# A helical minibinder against a TIR domain

The target is a TIR domain-containing protein from Tetrapoda.

Target sequence: MTQLKALHLAFNYLQNEIASAKLKGYKSTATDKALYDAYIACDTQDATVTDWVINELRFRLEENGDKHILLCLEERDWEPGKAVIDNLAQSIHHSRKTIFVLTERYVKNGNFKTAFYIALQRLMDENADVIVFILLEPVLQHSQYLRLRRRICKSSVLDWPKNPHAEGLFWQRLKSEVLTDNSI

Starting binder: SERLREIQKRRFEFLLEIADAEEDLSPGEKEAVRAFRRVFRFFKNNDPSEEEAIAVIREQFERVLRLAKETGSSQEVFQAIQLFRNQVKAFADA

Co-folded model of the target and the binder:
Amino acid sequence: MTQLKALHLAFNYLQNEIASAKLKGYKSTATDKALYDAYIACDTQDATVTDWVINELRFRLEENGDKHILLCLEERDWEPGKAVIDNLAQSIHHSRKTIFVLTERYVKNGNFKTAFYIALQRLMDENADVIVFILLEPVLQHSQYLRLRRRICKSSVLDWPKNPHAEGLFWQRLKSEVLTDNSI
Amino acid sequence: SERLREIQKRRFEFLLEIADAEEDLSPGEKEAVRAFRRVFRFFKNNDPSEEEAIAVIREQFERVLRLAKETGSSQEVFQAIQLFRNQVKAFADA
């Protein structure tokens, strides 16, 4: 009881010190209502990934006339000239969910770590199931980060199927994950 | 609330296990892991007062920030401080 109170007060002190240090990305607007249903965190330097995001993910989630799924996409929705950390923080905090589109190359990227740490902060601070993982590469099943992340999220990790006939089920599951509220 | 406590315990265990992946961590992130270990041990061994808890957190935050700024980009500084912050939060929740 007393130790728990002391620890919570010290954590509140830490948050104030981080804000006072004026580090990029720490002054996110967590009080703003979500403008998007999901931010798409992906390797924008990988043309295979960006083509899939634009031609498949956006088409299936945003252009479905029966659903009101609105995505936040780097190429469309980021502010030019704004720092990457600030765009990441804004995108993640202004979206109900963050969808990580994972490849072997992306998980080694510093932007992935930044985005994941921000999303993890949201998950813990809000006690909210805000993270969705899509695996474009099955070898990632062995990644220490992915194995560990499965422990902290209720949401399934969604594998992009090799068999085109399984794609319909993938989209049904992904839409369900995005539309499910964030309660744990 | 028992389910929430189990999830929070798993989050804390996850953040402790990041320390075992040190080959993938920047120098700032490594210092964040070490700084958190010092905080954790301090609480386990001493049952600190509110002032003592704040003092150890301040000291370790300043160490992480200083090392991260000396060794990394602004993005790496963010990552190190965020890791430390998330570790302390997970501990407080557990």

Every structure and binding outcome here is a computer prediction, not a measurement.

## Helix 4 and the central surface

Round 1 swaps Ile57→Val/Ile81→Val/Gln82→Met in the binder, which is predicted to bind better and becomes the running best. Both valines keep their target partners: Ala10 and Leu14 for position 57, Ile18 and Leu23 for 81. Met82 gives up a hydrogen bond to the target's Gln121 but lies against it, Tyr117 and now Tyr26. Flexible, nonpolar methionine plausibly suits these aromatic neighbors.

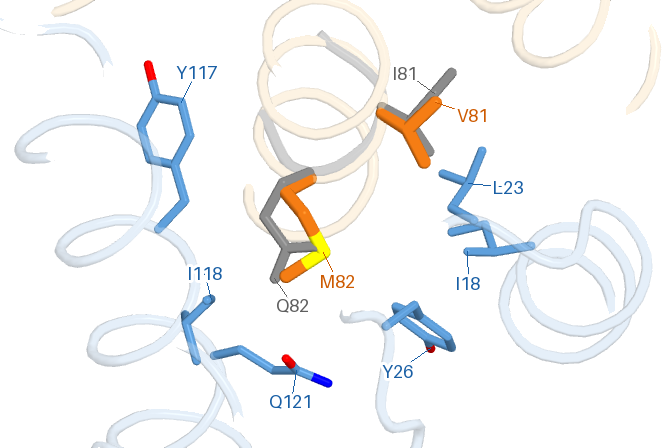
Gln82→Met and Ile81→Val near the target's Ile18, Leu23, Tyr26, Tyr117 and Gln121, with old side chains gray, new ones orange and target residues blue. Each close-up shows one of several predicted models, with close polar atoms joined by dashes; the discussion ignores those that don't recur across predictions.

Round 2 tries Ala21→Arg/Arg85→Pro/Lys89→Arg. Predicted binding is far worse, and no reliable complex emerges. Arg85 had formed a hydrogen bond to the target's Gln15 and a salt bridge to Asp125. Proline can make neither and tends to break helices, so it is the likeliest cause.

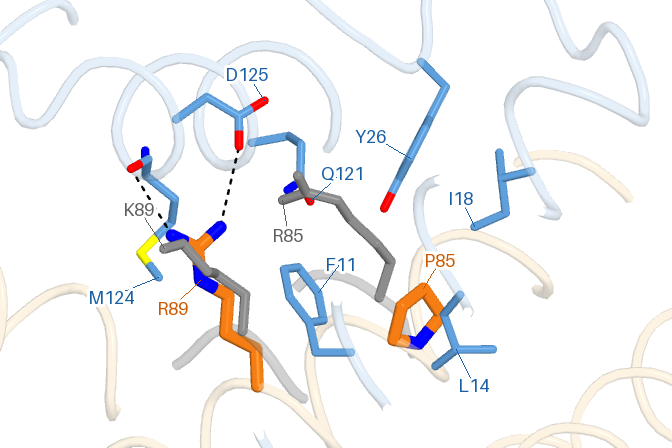
Arg85→Pro and Lys89→Arg with the target's Phe11, Gln121, Met124 and Asp125.

With Asn86→Leu/Val88→Ile, round 3 is predicted to bind better and takes over as the running best. Leu86 trades a hydrogen bond to the backbone of the target's Tyr117 for packing against Tyr117, Leu120 and Gln121, a largely nonpolar patch that should welcome leucine. Ile88 stays against the target's Phe11 and Leu14, while the binder's Arg85 gains a hydrogen bond to the target's Tyr26.

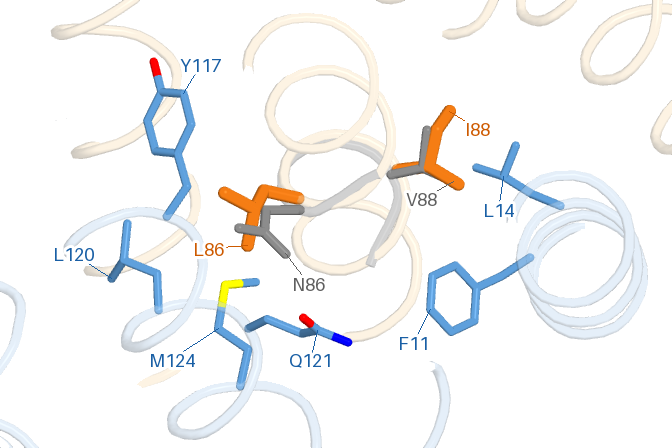
Asn86→Leu and Val88→Ile beside the target's Phe11, Leu14, Tyr117, Leu120 and Gln121.

## The rim and the target's N-terminal helix

Arg10→Glu/Ser74→Ala, in round 4, leaves predicted binding about the same, and the running best stands. Position 10 only grazes the target's Arg151, and position 74 its Ile85. Even a charge reversal seems to matter little at such a distance.

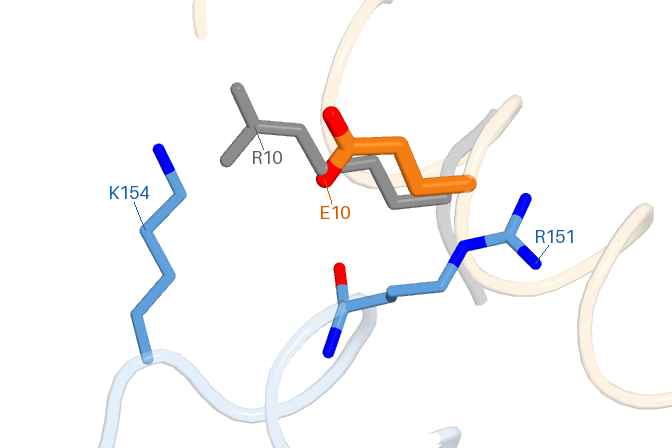
Arg10→Glu near the target's Arg151 and Lys154.

Round 5, Glu50→Leu/Leu83→Tyr, is predicted to bind worse and is dropped. On binder helix 3, Glu50 had formed a salt bridge with the target's Lys5 and touched Ala6 and Leu9; leucine keeps only Leu9. Tyr83 meets the target's Tyr117 as Leu83 did, but the binder's Leu15 loses the target's Met124. Either swap could be responsible.

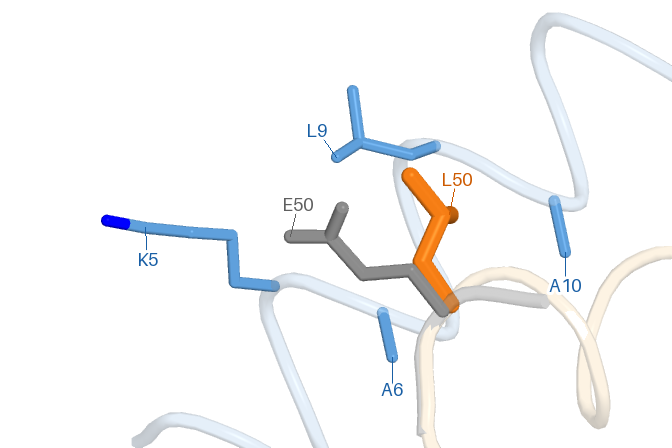
Glu50→Leu beside the target's Lys5, Ala6, Leu9 and Ala10.

Round 6 brings Glu17→Asp/Ile54→Tyr/Gln79→Leu, with no real change in predicted binding, so it is not kept. The shorter Asp17 holds the salt bridge to the target's Arg151 but loses Arg147. Tyr54 leaves the target's Ala10 and hydrogen-bonds to the target's Glu17. Leu79 forfeits hydrogen bonds to the target's Gly110 and Thr114, yet still rests on Lys113 and Tyr117. Gains and losses may cancel.

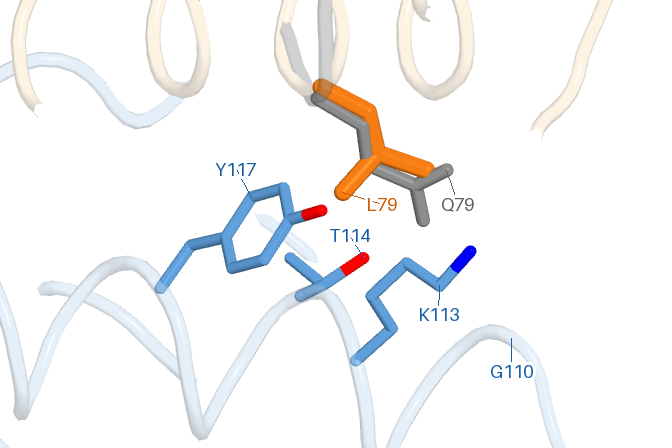
Gln79→Leu among the target's Gly110, Lys113, Thr114 and Tyr117.

Glu50→Asn/Lys89→Phe is predicted to bind worse in round 7 and is set aside. Neutral Asn50 loses the salt bridge to the target's Lys5. Phe89, on helix 4, touches the target's Phe11 and Met124 just as lysine did, so the ring removes a charge without finding a new partner.

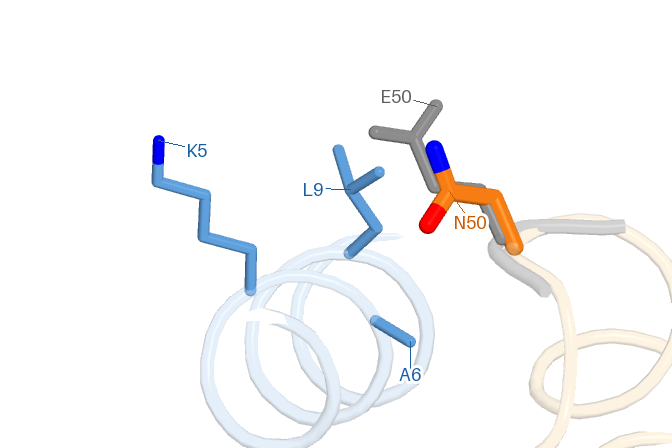
Glu50→Asn next to the target's Lys5, Ala6 and Leu9.

In round 8, Leu4→Arg/Glu50→Ile/Phe91→Tyr is predicted to bind about as well as the running best, which stays. Position 4 remains marginal, and Tyr91 keeps the target's Leu7. Ile50 also lacks the salt bridge to the target's Lys5, so that bridge looks dispensable. Suspicion for rounds 5 and 7 shifts toward Tyr83 and Phe89.

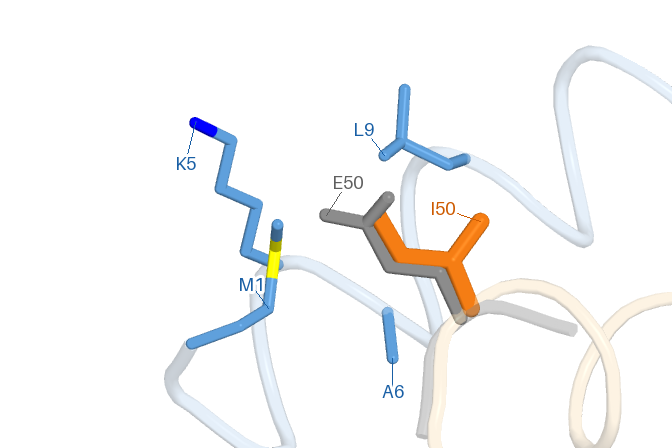
Glu50→Ile with the target's Met1, Lys5, Ala6 and Leu9.

## Around the target's Lys113 and Ala6

Round 9, Glu13→Ile/Leu25→Met, makes little difference to predicted binding and is not adopted. Before and after, position 13 on helix 1 merely brushes the target's Arg151, and loop position 25 its Lys113. Neither side chain has much surface to bury.

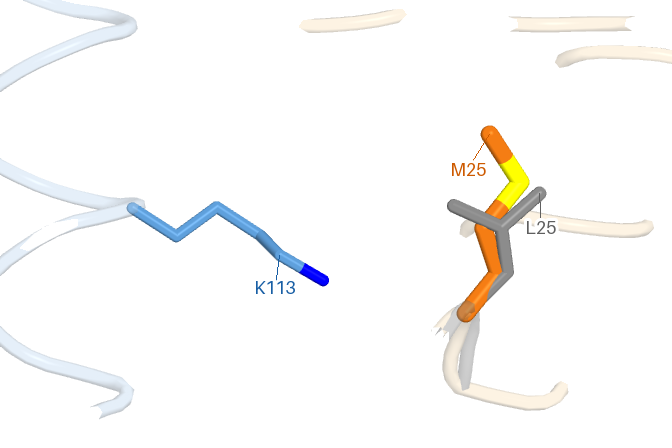
Leu25→Met near the target's Lys113.

Predicted binding also holds level for Asp47→Ser/Gln79→Arg in round 10, leaving the running best in place. Ser47, in a loop, loses an already faint contact. Arg79 preserves glutamine's hydrogen bonds to the target's Thr114 and Gly110 backbone, while the binder's Glu29 loses its salt bridge to the target's Lys113. This edge appears accommodating.

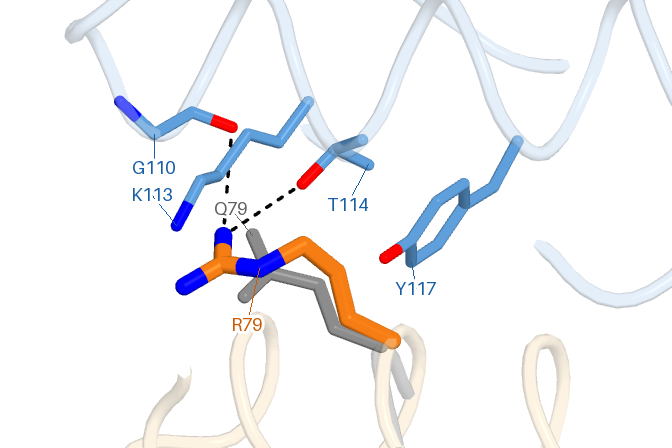
Gln79→Arg among the target's Gly110, Lys113, Thr114 and Tyr117.

Round 11 tests Arg3→Lys/Ala53→Leu, is predicted to bind about the same and is not kept. Lys3 has no lasting target contact. Leu53 reaches beyond the target's Ala6 to Leu7 and Ala10, but the binder's Val57 loses Ala10 and its Phe43 loses a backbone hydrogen bond to the target's Gln3. The extra bulk seems to redistribute packing.

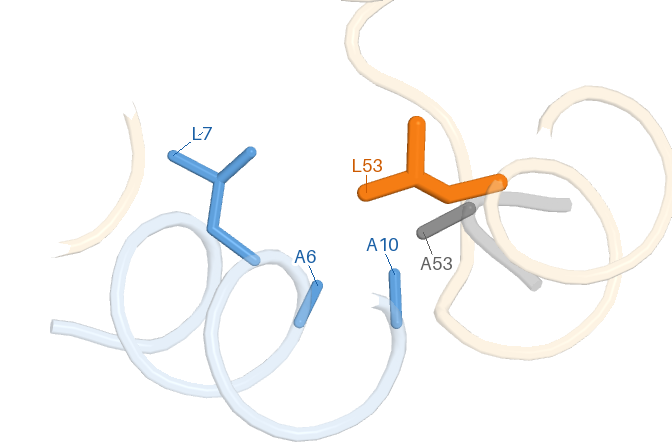
Ala53→Leu against the target's Ala6, Leu7 and Ala10.

## Where helices 1 and 4 meet the target

Arg11→Ile/Ser74→Leu/Lys89→Trp, round 12, is predicted to bind far worse and is discarded. Ile11 loses arginine's hydrogen bond to the target's Asn127 and most of its contact with Leu123, while Leu74 makes no steady contact. Trp89 now reaches the target's Leu123, but the binder's Phe14 and Leu15 lose the target's Phe116 and Met124. The large ring may crowd helix 1, or the missing arginine may loosen it.

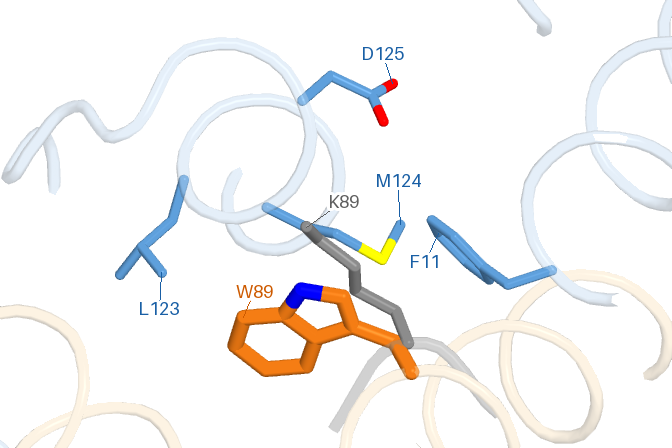
Lys89→Trp beside the target's Phe11, Leu123, Met124 and Asp125.

The prediction for round 13, Glu17→Ala/Arg85→Lys, is worse binding, and the running best remains. Ala17 abandons the salt bridges to the target's Arg147 and Arg151. Lys85 hydrogen-bonds to the target's Tyr26 and Gln121, but loses the bond to Gln15 and the salt bridge to Asp125. Arginine's branched tip can span partners that lysine's amine cannot, though either swap could explain the decline.

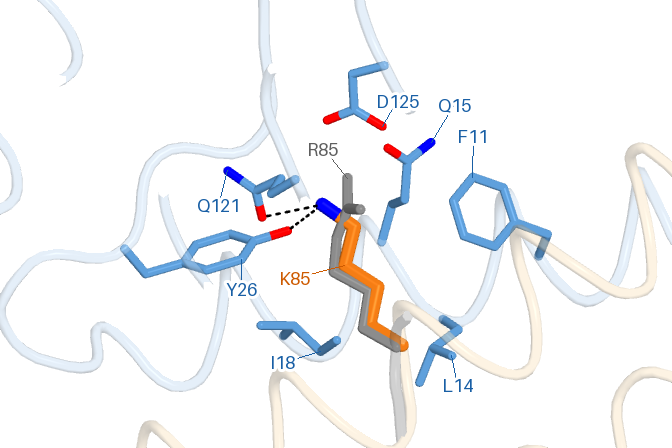
Arg85→Lys among the target's Phe11, Gln15, Tyr26, Gln121 and Asp125.

Round 14 introduces Phe14→Met/Glu50→Pro. Predicted binding is essentially unchanged, and neither is retained. Met14 leaves the target's Phe116 and Leu148, keeps Ile152 and adds Arg151. Pro50 still touches the target's Ala6 and Leu9; it sits at the start of helix 3, where proline is usually easier to accommodate than mid-helix.

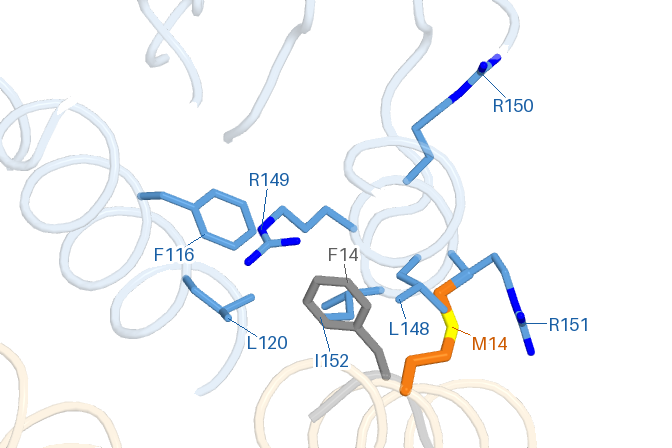
Phe14→Met near the target's Phe116, Leu148, Arg151 and Ile152.

Leu15→Trp/Ala92→His/Asp93→Glu is predicted to bind worse in round 15 and goes no further. Trp15 adds the target's Leu120, His92 adds Phe11 and a hydrogen bond to His8, and Glu93 stays peripheral. However, the binder's Arg11 and Phe14 lose the target's Leu123 and Phe116. As in round 12, added bulk may unsettle helix 1.

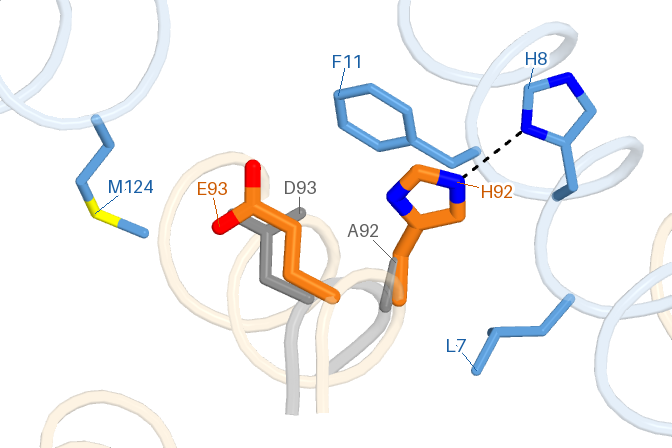
Ala92→His and Asp93→Glu near the target's Leu7, His8, Phe11 and Met124.

## The surface around the target's Leu7, Leu14 and Ile18

Round 16, Phe43→Tyr/Phe84→Glu, is predicted to bind far worse, with no dependable binding arrangement, and is dropped. Phe43, on helix 2, had covered the target's Gln3 and Leu7, and Phe84 its Leu14. Burying glutamate's charge against leucine is probably costly, although tyrosine's added hydroxyl could contribute.

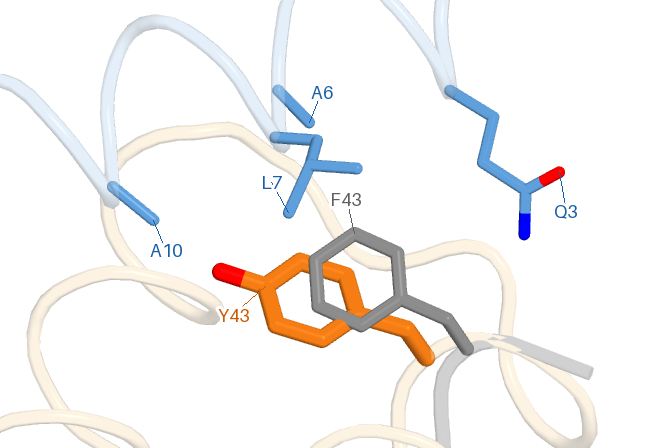
Phe43→Tyr, laid onto the earlier design's pose, with the target's Gln3, Ala6, Leu7 and Ala10.

For Glu29→Asp/Phe43→His/Arg85→Asp in round 17, predicted binding is far worse, and the running best holds. Asp29 no longer reaches the target's Lys113 or Tyr117, and His43 keeps Leu7 but loses Gln3. Asp85 retains a hydrogen bond to the target's Gln15 but loses Phe11, Tyr26, Gln121 and Asp125. A short acid is a poor substitute for a long base that paired with aspartate, though the effects cannot be separated.

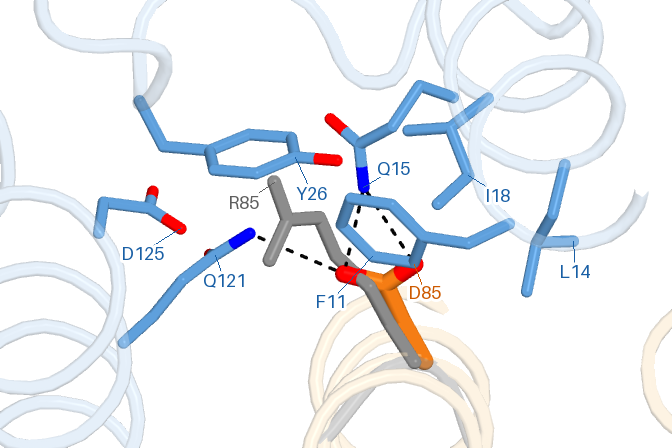
Arg85→Asp among the target's Phe11, Gln15, Ile18, Tyr26 and Asp125.

Round 18, Arg58→Lys/Val81→Ile/Ile88→Val, is predicted to bind much as before and is not adopted. Lys58 still lies against the target's Tyr13, and positions 81 and 88 keep their partners. Undoing two earlier swaps at no apparent cost points toward Leu86 in round 3, and Met82 or Val57 in round 1, as the sources of gain.

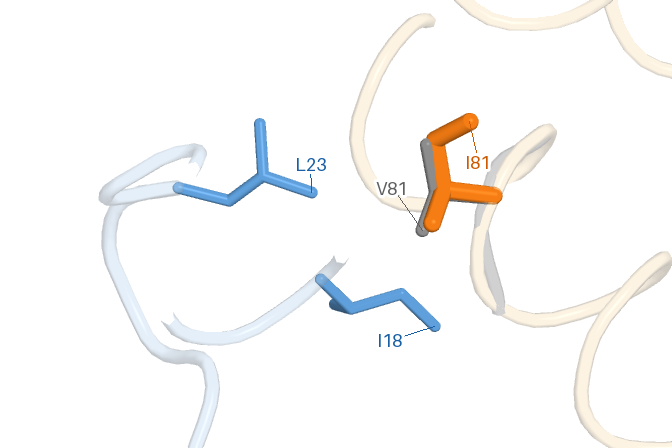
Val81→Ile beside the target's Ile18 and Leu23.

## What the target wants

The overall best is the round 3 design, carrying Ile57→Val/Ile81→Val/Gln82→Met/Asn86→Leu/Val88→Ile. It is predicted to bind far better than the starting binder, with a confidently modelled interface.

Final binder: SERLREIQKRRFEFLLEIADAEEDLSPGEKEAVRAFRRVFRFFKNNDPSEEEAIAVVREQFERVLRLAKETGSSQEVFQAVMLFRLQIKAFADA

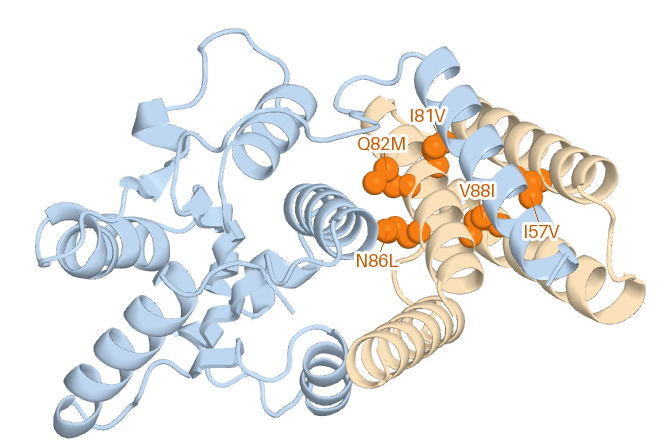
The final complex, with the target pale blue, the binder pale orange and side chains that differ from the start as orange spheres.

The predictions favor an interface built around binder helix 4, though every round combined swaps and individual roles remain inferred. Met82 and Leu86 offer nonpolar surface to the target's Tyr26, Tyr117 and Leu120. Phe84, with valine or isoleucine at 81 and 88, covers the target's Phe11, Leu14, Ile18 and Leu23. Arg85 joins packing with hydrogen bonds and a salt bridge to the target's Asp125, and every design replacing it is predicted to bind worse.

On the flanks, the predictions favor keeping the binder's Arg11, Phe43 and Lys89, along with an acid at 17 facing the target's Arg151. Binder positions 50 and 79 accept varied side chains, and swaps at the outer rim offer little. They argue against proline or an acid at 85, a charge at 84, and large rings at 15 or 89 beside the target's Met124.